# Shaping a nanobody against a CI repressor domain protein

The target is a protein from Veronia pacifica that contains a bacteriophage CI repressor C-terminal domain. Its site consists mostly of β-strands, with exposed backbone and hydrophobic side chains bordered by charged ones.

Target sequence: MDFYGLTESNALIVEQSDNRYFIDQSETKPTSGKYRIDIEGSLSVNQIQRLPGKLVIDFNGERLELAESDIKVLGRVAMTMSKD

The binder is a 125-residue nanobody, which starts as: QVQLVESGGGSVQAGGSLRLSCVASGDISSIDILGWFRQAPGKEREGVAALDLRDGTTYYADSVKGRFTVSLDNAKNTVYLQMNSLKPEDTALYYCAAFIEISSTGNDGYYNTYWGQGTQVTVSA

Computed backbone of the complex, before any changes:
């Protein structure tokens, strides 16, 4: 992004399945959406839903209910693109 | 150092077409990905289309698939965005962006990003 709120020197692009996810690393407070996350060293891109007092994550096909402190959010998926 | 200059924006009625151009200059041999992003007033910037120059693969946001096409003219160092079947929701400032890989680990790639100044597209109902 530039000096008007954009990250100056980097973009994180994650390949998962047939998708490319462009990650906005400045957005690390999860709400509802897709995020790049780290759970005990296991990196993934997953859907997060914020509920009162907890986060619900669809992790490898499993519904997990976690406290926000149990995950490290590396950024929000700003764009999902797939091969044409 | 990469410089990007967009052109081709304008006003058009819904259903119309426009072609955006982005001329790249500077250290262009290092560019790995060229793409188009857009931002409407009061909204967050979103990706539109990208071309991976390493393997020629094109990528699109779901909202534009079948309507927009990204392409490259290597001889002119110009990336294009052909926009057909335009909708009022496509109204935005459109930016060209270039990505140069810094490092990669597994499926994660970290890139330096270079942005153009943008070209306005306005689609009236």

Residues are numbered sequentially along each chain, not by an antibody scheme. Initially, the binder's CDR3 loop pairs with the backbone of target Ala11, Ile13 and Glu15, while CDR2 lies against target Arg20 and Met81 through Asp84. All structures and binding outcomes here are computed rather than measured.

## 1. Gly109Val

Does the Gly109Val variant lose affinity for the target? Yes, predicted affinity falls. Valine keeps this CDR3 position's backbone hydrogen bond with target Ile13 but adds no packing of its own. Although contacts appear elsewhere, CDR2 loses some with target Met81, Lys83 and Asp84, which may account for the cost.

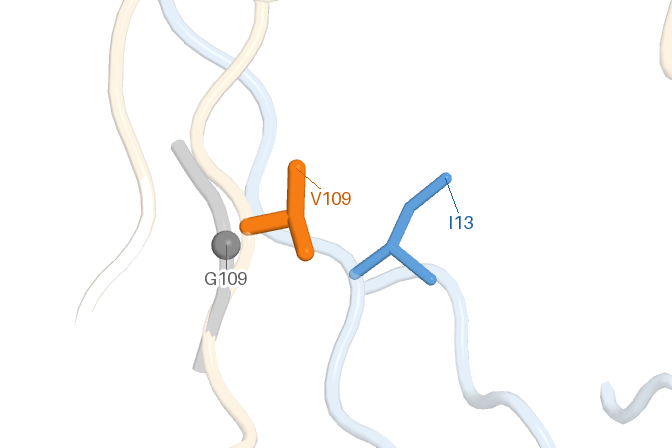
Gly109Val beside target Ile13, with the old side chain gray, the new one orange and target residues blue. Throughout, dashed lines are the polar contacts of just the one model drawn; the discussion ignores those that don't recur across predictions.

## 2. Tyr111Val

Does Tyr111Val make the binder bind better? No, it is predicted to bind worse. In CDR3, the tyrosine bonds to target Ala11 through its backbone and rests against target Ile13. The valine variant cannot be placed reliably, so we can only infer that the shorter side chain covers that hydrophobic spot less well.

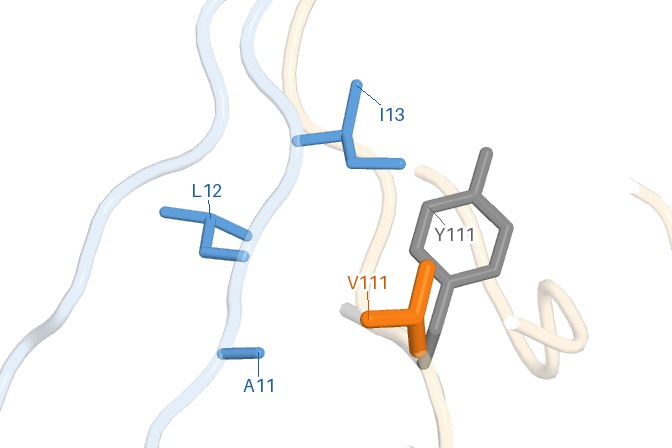
Tyr111Val with target Ala11, Leu12 and Ile13.

## 3. Thr58Lys, Asp108Tyr and Gly109Trp

What do Thr58Lys, Asp108Tyr and Gly109Trp do to binding? They greatly weaken predicted binding. Originally, binder Thr58 and Gly109 make backbone bonds with target Asp84 and Ile13, while binder Asp108 touches target Leu12 and forms a salt bridge with target Arg36. Lost charge and added bulk could both hurt, but the variant has no dependable placement and no single edit can be blamed.

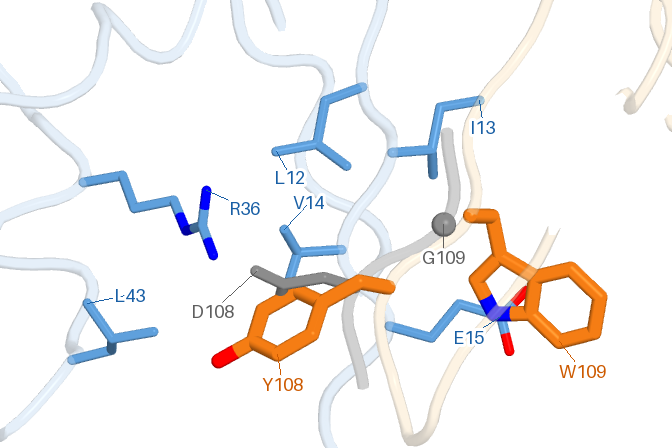
Asp108Tyr and Gly109Trp with target Leu12 through Glu15, Arg36 and Leu43.

## 4. Gly109Leu

Should we prioritize Gly109Leu when choosing binders to make? No, predicted binding falls. Leucine retains the backbone bond and adds packing against target Ile13, yet the same CDR2 contacts disappear as with valine. In this design, a local gain seems to be paid for elsewhere.

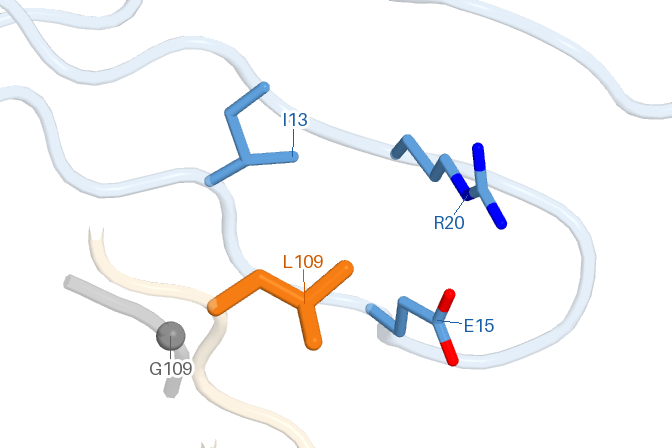
Gly109Leu with target Ile13, Glu15 and Arg20.

## 5. Asn112Tyr

Does the Asn112Tyr variant lose affinity? Yes, the prediction is a loss. The CDR3 asparagine only grazes target Ser9, whereas tyrosine leans against target Glu8. Meanwhile, hydrogen bonds vanish between binder Lys65 and target Ser82 and between the binder's Asn107 side chain and target Glu15, perhaps outweighing the new contact.

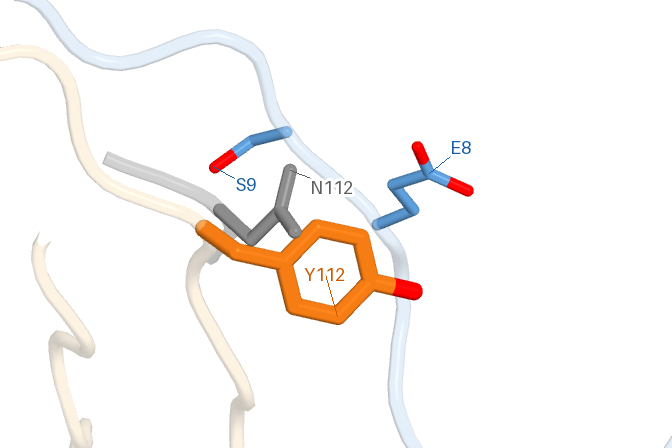
Asn112Tyr with target Glu8 and Ser9.

## 6. Gly109Pro

Does Gly109Pro improve binding? No, predicted binding is far worse. Glycine pairs with the backbone of target Ile13, while proline has no amide hydrogen to donate and restricts the chain's shape. Disrupted strand pairing is a likely cause, though the variant's position on the target is uncertain.

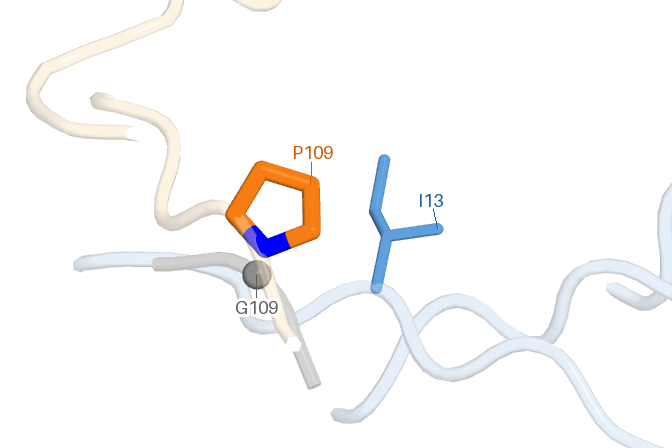
Gly109Pro beside target Ile13.

## 7. Tyr110Leu

What does Tyr110Leu do to binding? Nothing notable; predicted binding holds steady. The CDR3 tyrosine lies against target Leu12, while leucine merely brushes target Asn10, Ala11 and Leu12. The ring therefore appears dispensable, but without a gain the edit is not kept.

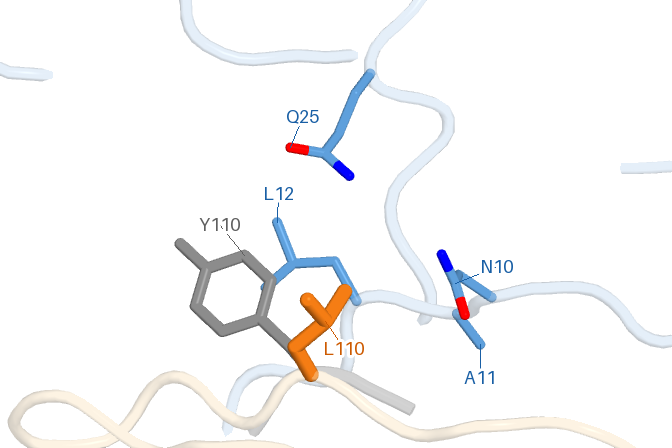
Tyr110Leu with target Asn10, Ala11, Leu12 and Gln25.

## 8. Tyr59Gln

Does Tyr59Gln deserve priority? Not particularly; computed binding is about the same. This CDR2 tyrosine hydrogen-bonds to target Arg20 and packs against it and target Met81 through Lys83. Glutamine instead bonds to the backbone of target Thr80 and Ser82, still touching Met81 as the binder shifts. One set of contacts apparently substitutes for another, and tyrosine stays.

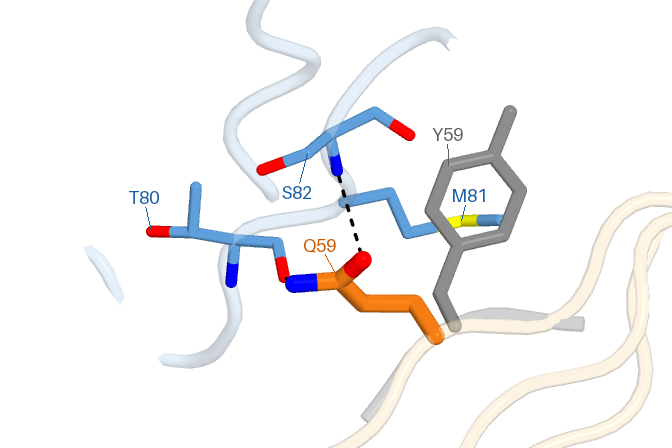
Tyr59Gln with target Thr80, Met81 and Ser82, the old binder superimposed on the new pose.

## 9. Ile28Thr, Thr57Ser and Tyr110Arg

Do Ile28Thr, Thr57Ser and Tyr110Arg cost affinity? No, predicted affinity is roughly preserved. Position 28 in CDR1 has no lasting target contact either way, and serine loosens the contact with target Lys83. Arginine trades packing against target Leu12 for a hydrogen bond to target Gln25, again suggesting that position 110 is tolerant. None is carried forward.

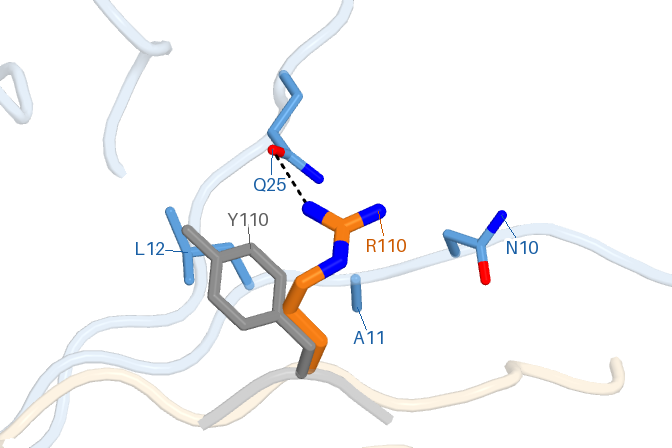
Tyr110Arg with target Asn10, Ala11, Leu12 and Gln25.

## 10. Asp52Glu, Thr57Tyr and Asp108Gln

Do Asp52Glu, Thr57Tyr and Asp108Gln help the binder bind? No, modelled binding worsens. Glutamate preserves the salt bridge to target Arg20, but tyrosine loses threonine's contact with target Lys83. Glutamine gains contact with target Val14 while reducing the salt bridge with target Arg36 to a hydrogen bond. Either loss could matter, and the starting sequence remains the best design so far.

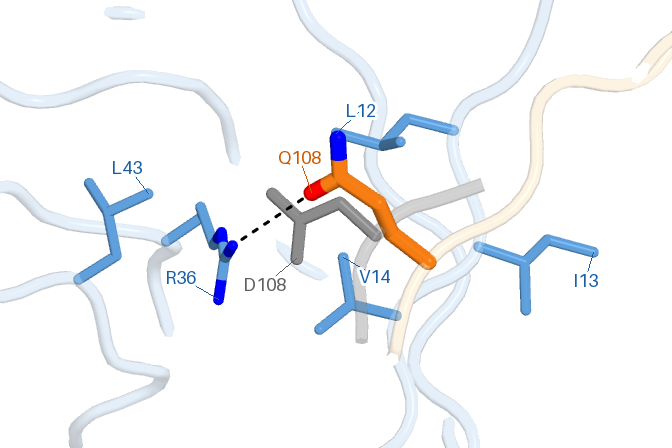
Asp108Gln with target Leu12 through Val14, Arg36 and Leu43.

## 11. Tyr59Phe

What does Tyr59Phe do to binding? It strengthens predicted binding, giving a new best design so far. The ring still covers target Arg20 and Met81 through Lys83, but the hydrogen bond to Arg20 goes. That target arginine also loses its salt bridge with binder Asp52 and its like-charge encounter with binder Arg54, while binder Arg45 and Trp115 reach target Phe3. Less repulsion and extra packing may outweigh the lost polar bonds.

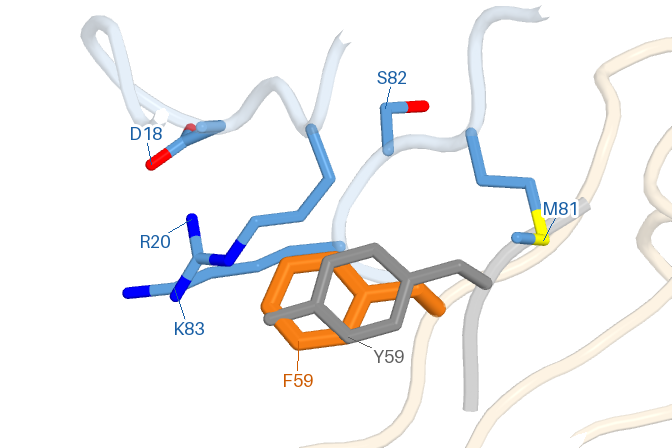
Tyr59Phe with target Asp18, Arg20 and Met81 through Lys83.

## 12. Thr57Trp, Phe59Val and Tyr111Asn

Should we prioritize Thr57Trp, Phe59Val and Tyr111Asn together? No, expected binding drops sharply. The edits put bulk where threonine meets target Lys83 and remove the rings lying against target Met81 and Ile13. Stripping packing from both loops is a plausible cause, but no trustworthy arrangement emerges to show it.

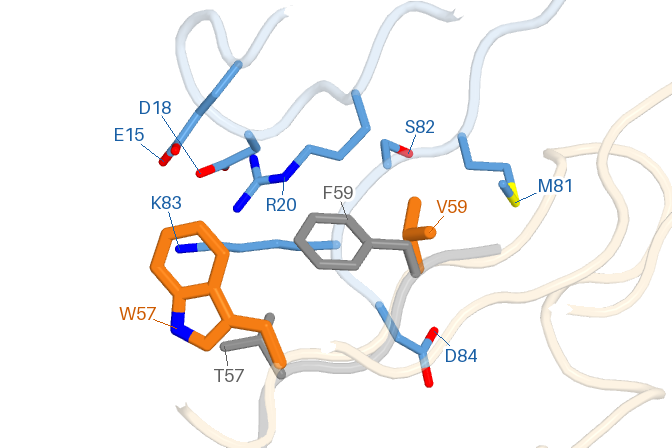
Phe59Val and Thr57Trp, superimposed on the earlier design's pose, near target Arg20 and Met81 through Asp84.

## 13. Asn107Glu

Does the Asn107Glu variant lose affinity? Yes, computed affinity declines. In CDR3, asparagine holds the backbone of target Glu15 through both its own backbone and its side chain. Glutamate keeps only the backbone bond and moves its packing from Glu15 to target Val14. Losing the side-chain bond probably hurts, as may placing an acid near another acid.

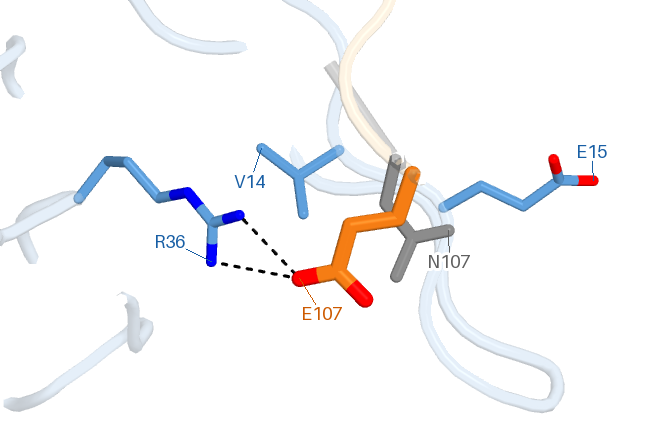
Asn107Glu with target Val14, Glu15 and Arg36.

## 14. Asn107Leu

Does Asn107Leu make the binder bind better? No, it is predicted to bind worse. Leucine keeps the backbone bond and packing with target Glu15, but cannot supply asparagine's side-chain hydrogen bond. Since leucine is neutral, charge cannot explain both results here. Both variants lose that bond, along with the contact between binder Trp115 and target Phe3.

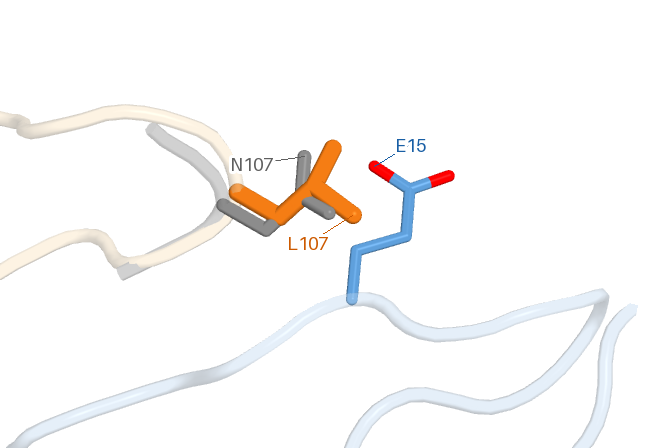
Asn107Leu beside target Glu15.

## 15. Phe59Ser, Phe99Leu and Thr113Lys

What happens to binding with Phe59Ser, Phe99Leu and Thr113Lys? It is predicted to weaken greatly. Of the ring's partners at position 59, serine retains only target Met81. In CDR3, leucine keeps target Ile13 and Phe22 but loses Ala11, while lysine reaches target Ala11 and gives up a side-chain bond to target Ser9. Reduced aromatic coverage may contribute, though the edits' effects cannot be separated.

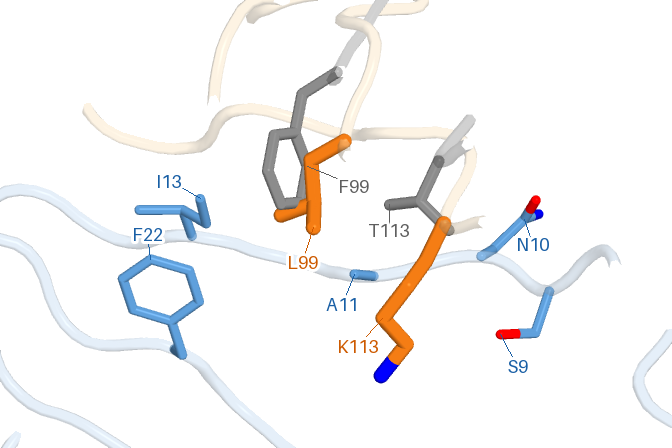
Thr113Lys and Phe99Leu with target Ser9 through Ala11, Ile13 and Phe22.

## 16. Ala50Leu, Thr57Ser and Asn107Leu

Should we prioritize Ala50Leu, Thr57Ser and Asn107Leu together? Yes, predicted binding rises, and all three join the best design so far. At position 50 in CDR2, alanine reaches only target Met81, whereas leucine spans target Arg20, Phe22 and Met81. Serine just skims target Lys83, binder Leu107 packs against target Gln16 instead of Glu15, and binder Arg54 gains a salt bridge with target Glu15.

Better filling at position 50 is an appealing explanation, since Asn107Leu alone is unfavorable, but no trial isolates Ala50Leu.

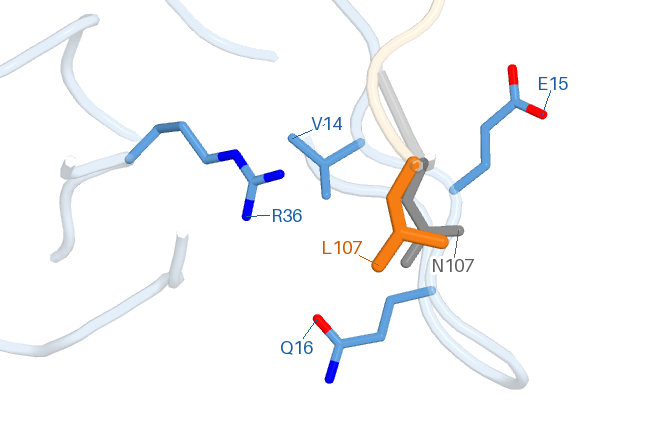
Asn107Leu with target Val14, Glu15, Gln16 and Arg36.

## 17. Gly109Val

Does Gly109Val cost affinity in this background? No, predicted affinity rises, and the edit is kept. Valine preserves the backbone bond with target Ile13 and now also nestles against target Glu15, with no contacts lost elsewhere. The contrast with trial 1 suggests that the intervening edits let the interface accommodate this side chain.

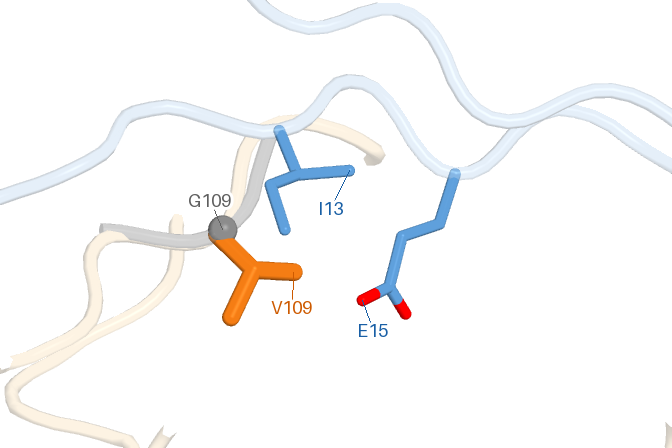
Gly109Val with target Ile13 and Glu15.

## 18. Phe59Trp

Does Phe59Trp improve binding? No, modelled binding worsens. The larger ring keeps phenylalanine's partners and adds target Glu15 and Asn19. However, binder Leu50 loses target Arg20, and binder Arg54 exchanges its salt bridge with target Glu15 for proximity to the like-charged Arg20. Disturbing these neighbors may cost more than the new contacts return.

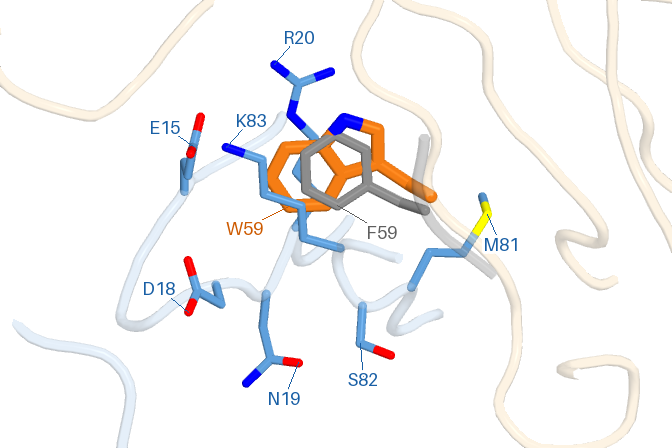
Phe59Trp with target Glu15, Asp18 through Arg20 and Met81 through Lys83.

## 19. Leu50Phe, Arg54Lys and Leu107Gly

What do Leu50Phe, Arg54Lys and Leu107Gly do to binding? They weaken predicted binding severely. Phenylalanine meets the same target residues as leucine, but lysine loses the salt bridge with target Glu15, and glycine gives up packing against target Gln16. Crowding, lost attraction and a more flexible CDR3 could each contribute.

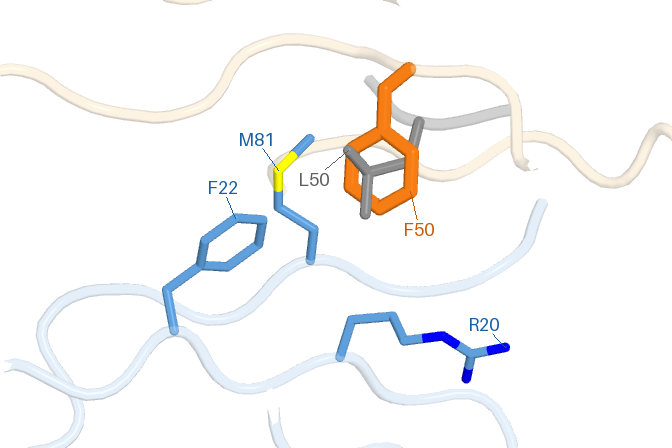
Leu50Phe with target Arg20, Phe22 and Met81.

## What this target wants from a binder

The best design overall comes from trial 17 and carries Ala50Leu, Thr57Ser, Tyr59Phe, Asn107Leu and Gly109Val. It is predicted to bind far better than the start, with a confidently modelled interface.

Final sequence: QVQLVESGGGSVQAGGSLRLSCVASGDISSIDILGWFRQAPGKEREGVALLDLRDGSTFYADSVKGRFTVSLDNAKNTVYLQMNSLKPEDTALYYCAAFIEISSTGLDVYYNTYWGQGTQVTVSA

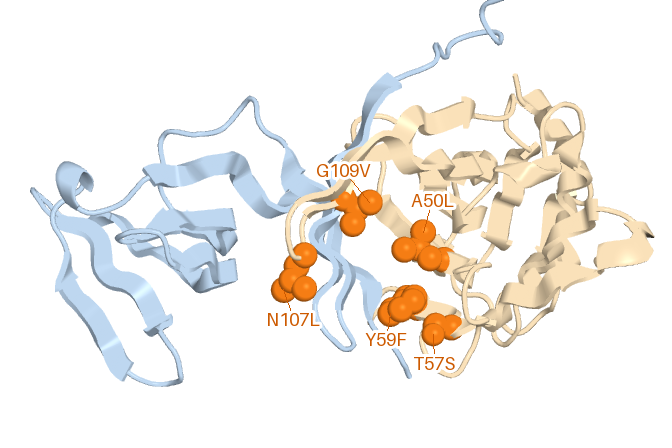
The final complex, with the target pale blue, the binder pale orange and side chains that differ from the start as orange spheres.

The predictions favor a CDR3 that pairs like a strand, with binder positions 107, 109, 111 and 113 bonding to the backbone of target Glu15, Ile13, Ala11 and Ser9. Binder Phe99 and Tyr111 cover target Ile13, while position 110 tolerates varied chemistry. Leu107 and Val109 depend on context, since each is unfavorable alone in an earlier background.

Around target Arg20, Phe22 and Met81, the favored design offers hydrophobic side chains: framework Phe37, Leu50 and Phe59. At position 59, phenylalanine fares better than tyrosine or tryptophan. Binder Glu44, Arg54 and Asp108 supply opposite charges for target Arg76, Glu15 and Arg36.

The predictions argue against proline at binder position 109, valine at 111, glutamate at 107 and tyrosine at 112, and against combinations that strip the rings at 59, 99 or 111 or the salt bridges at 54 or 108. They favor added bulk only where the surrounding contacts survive it.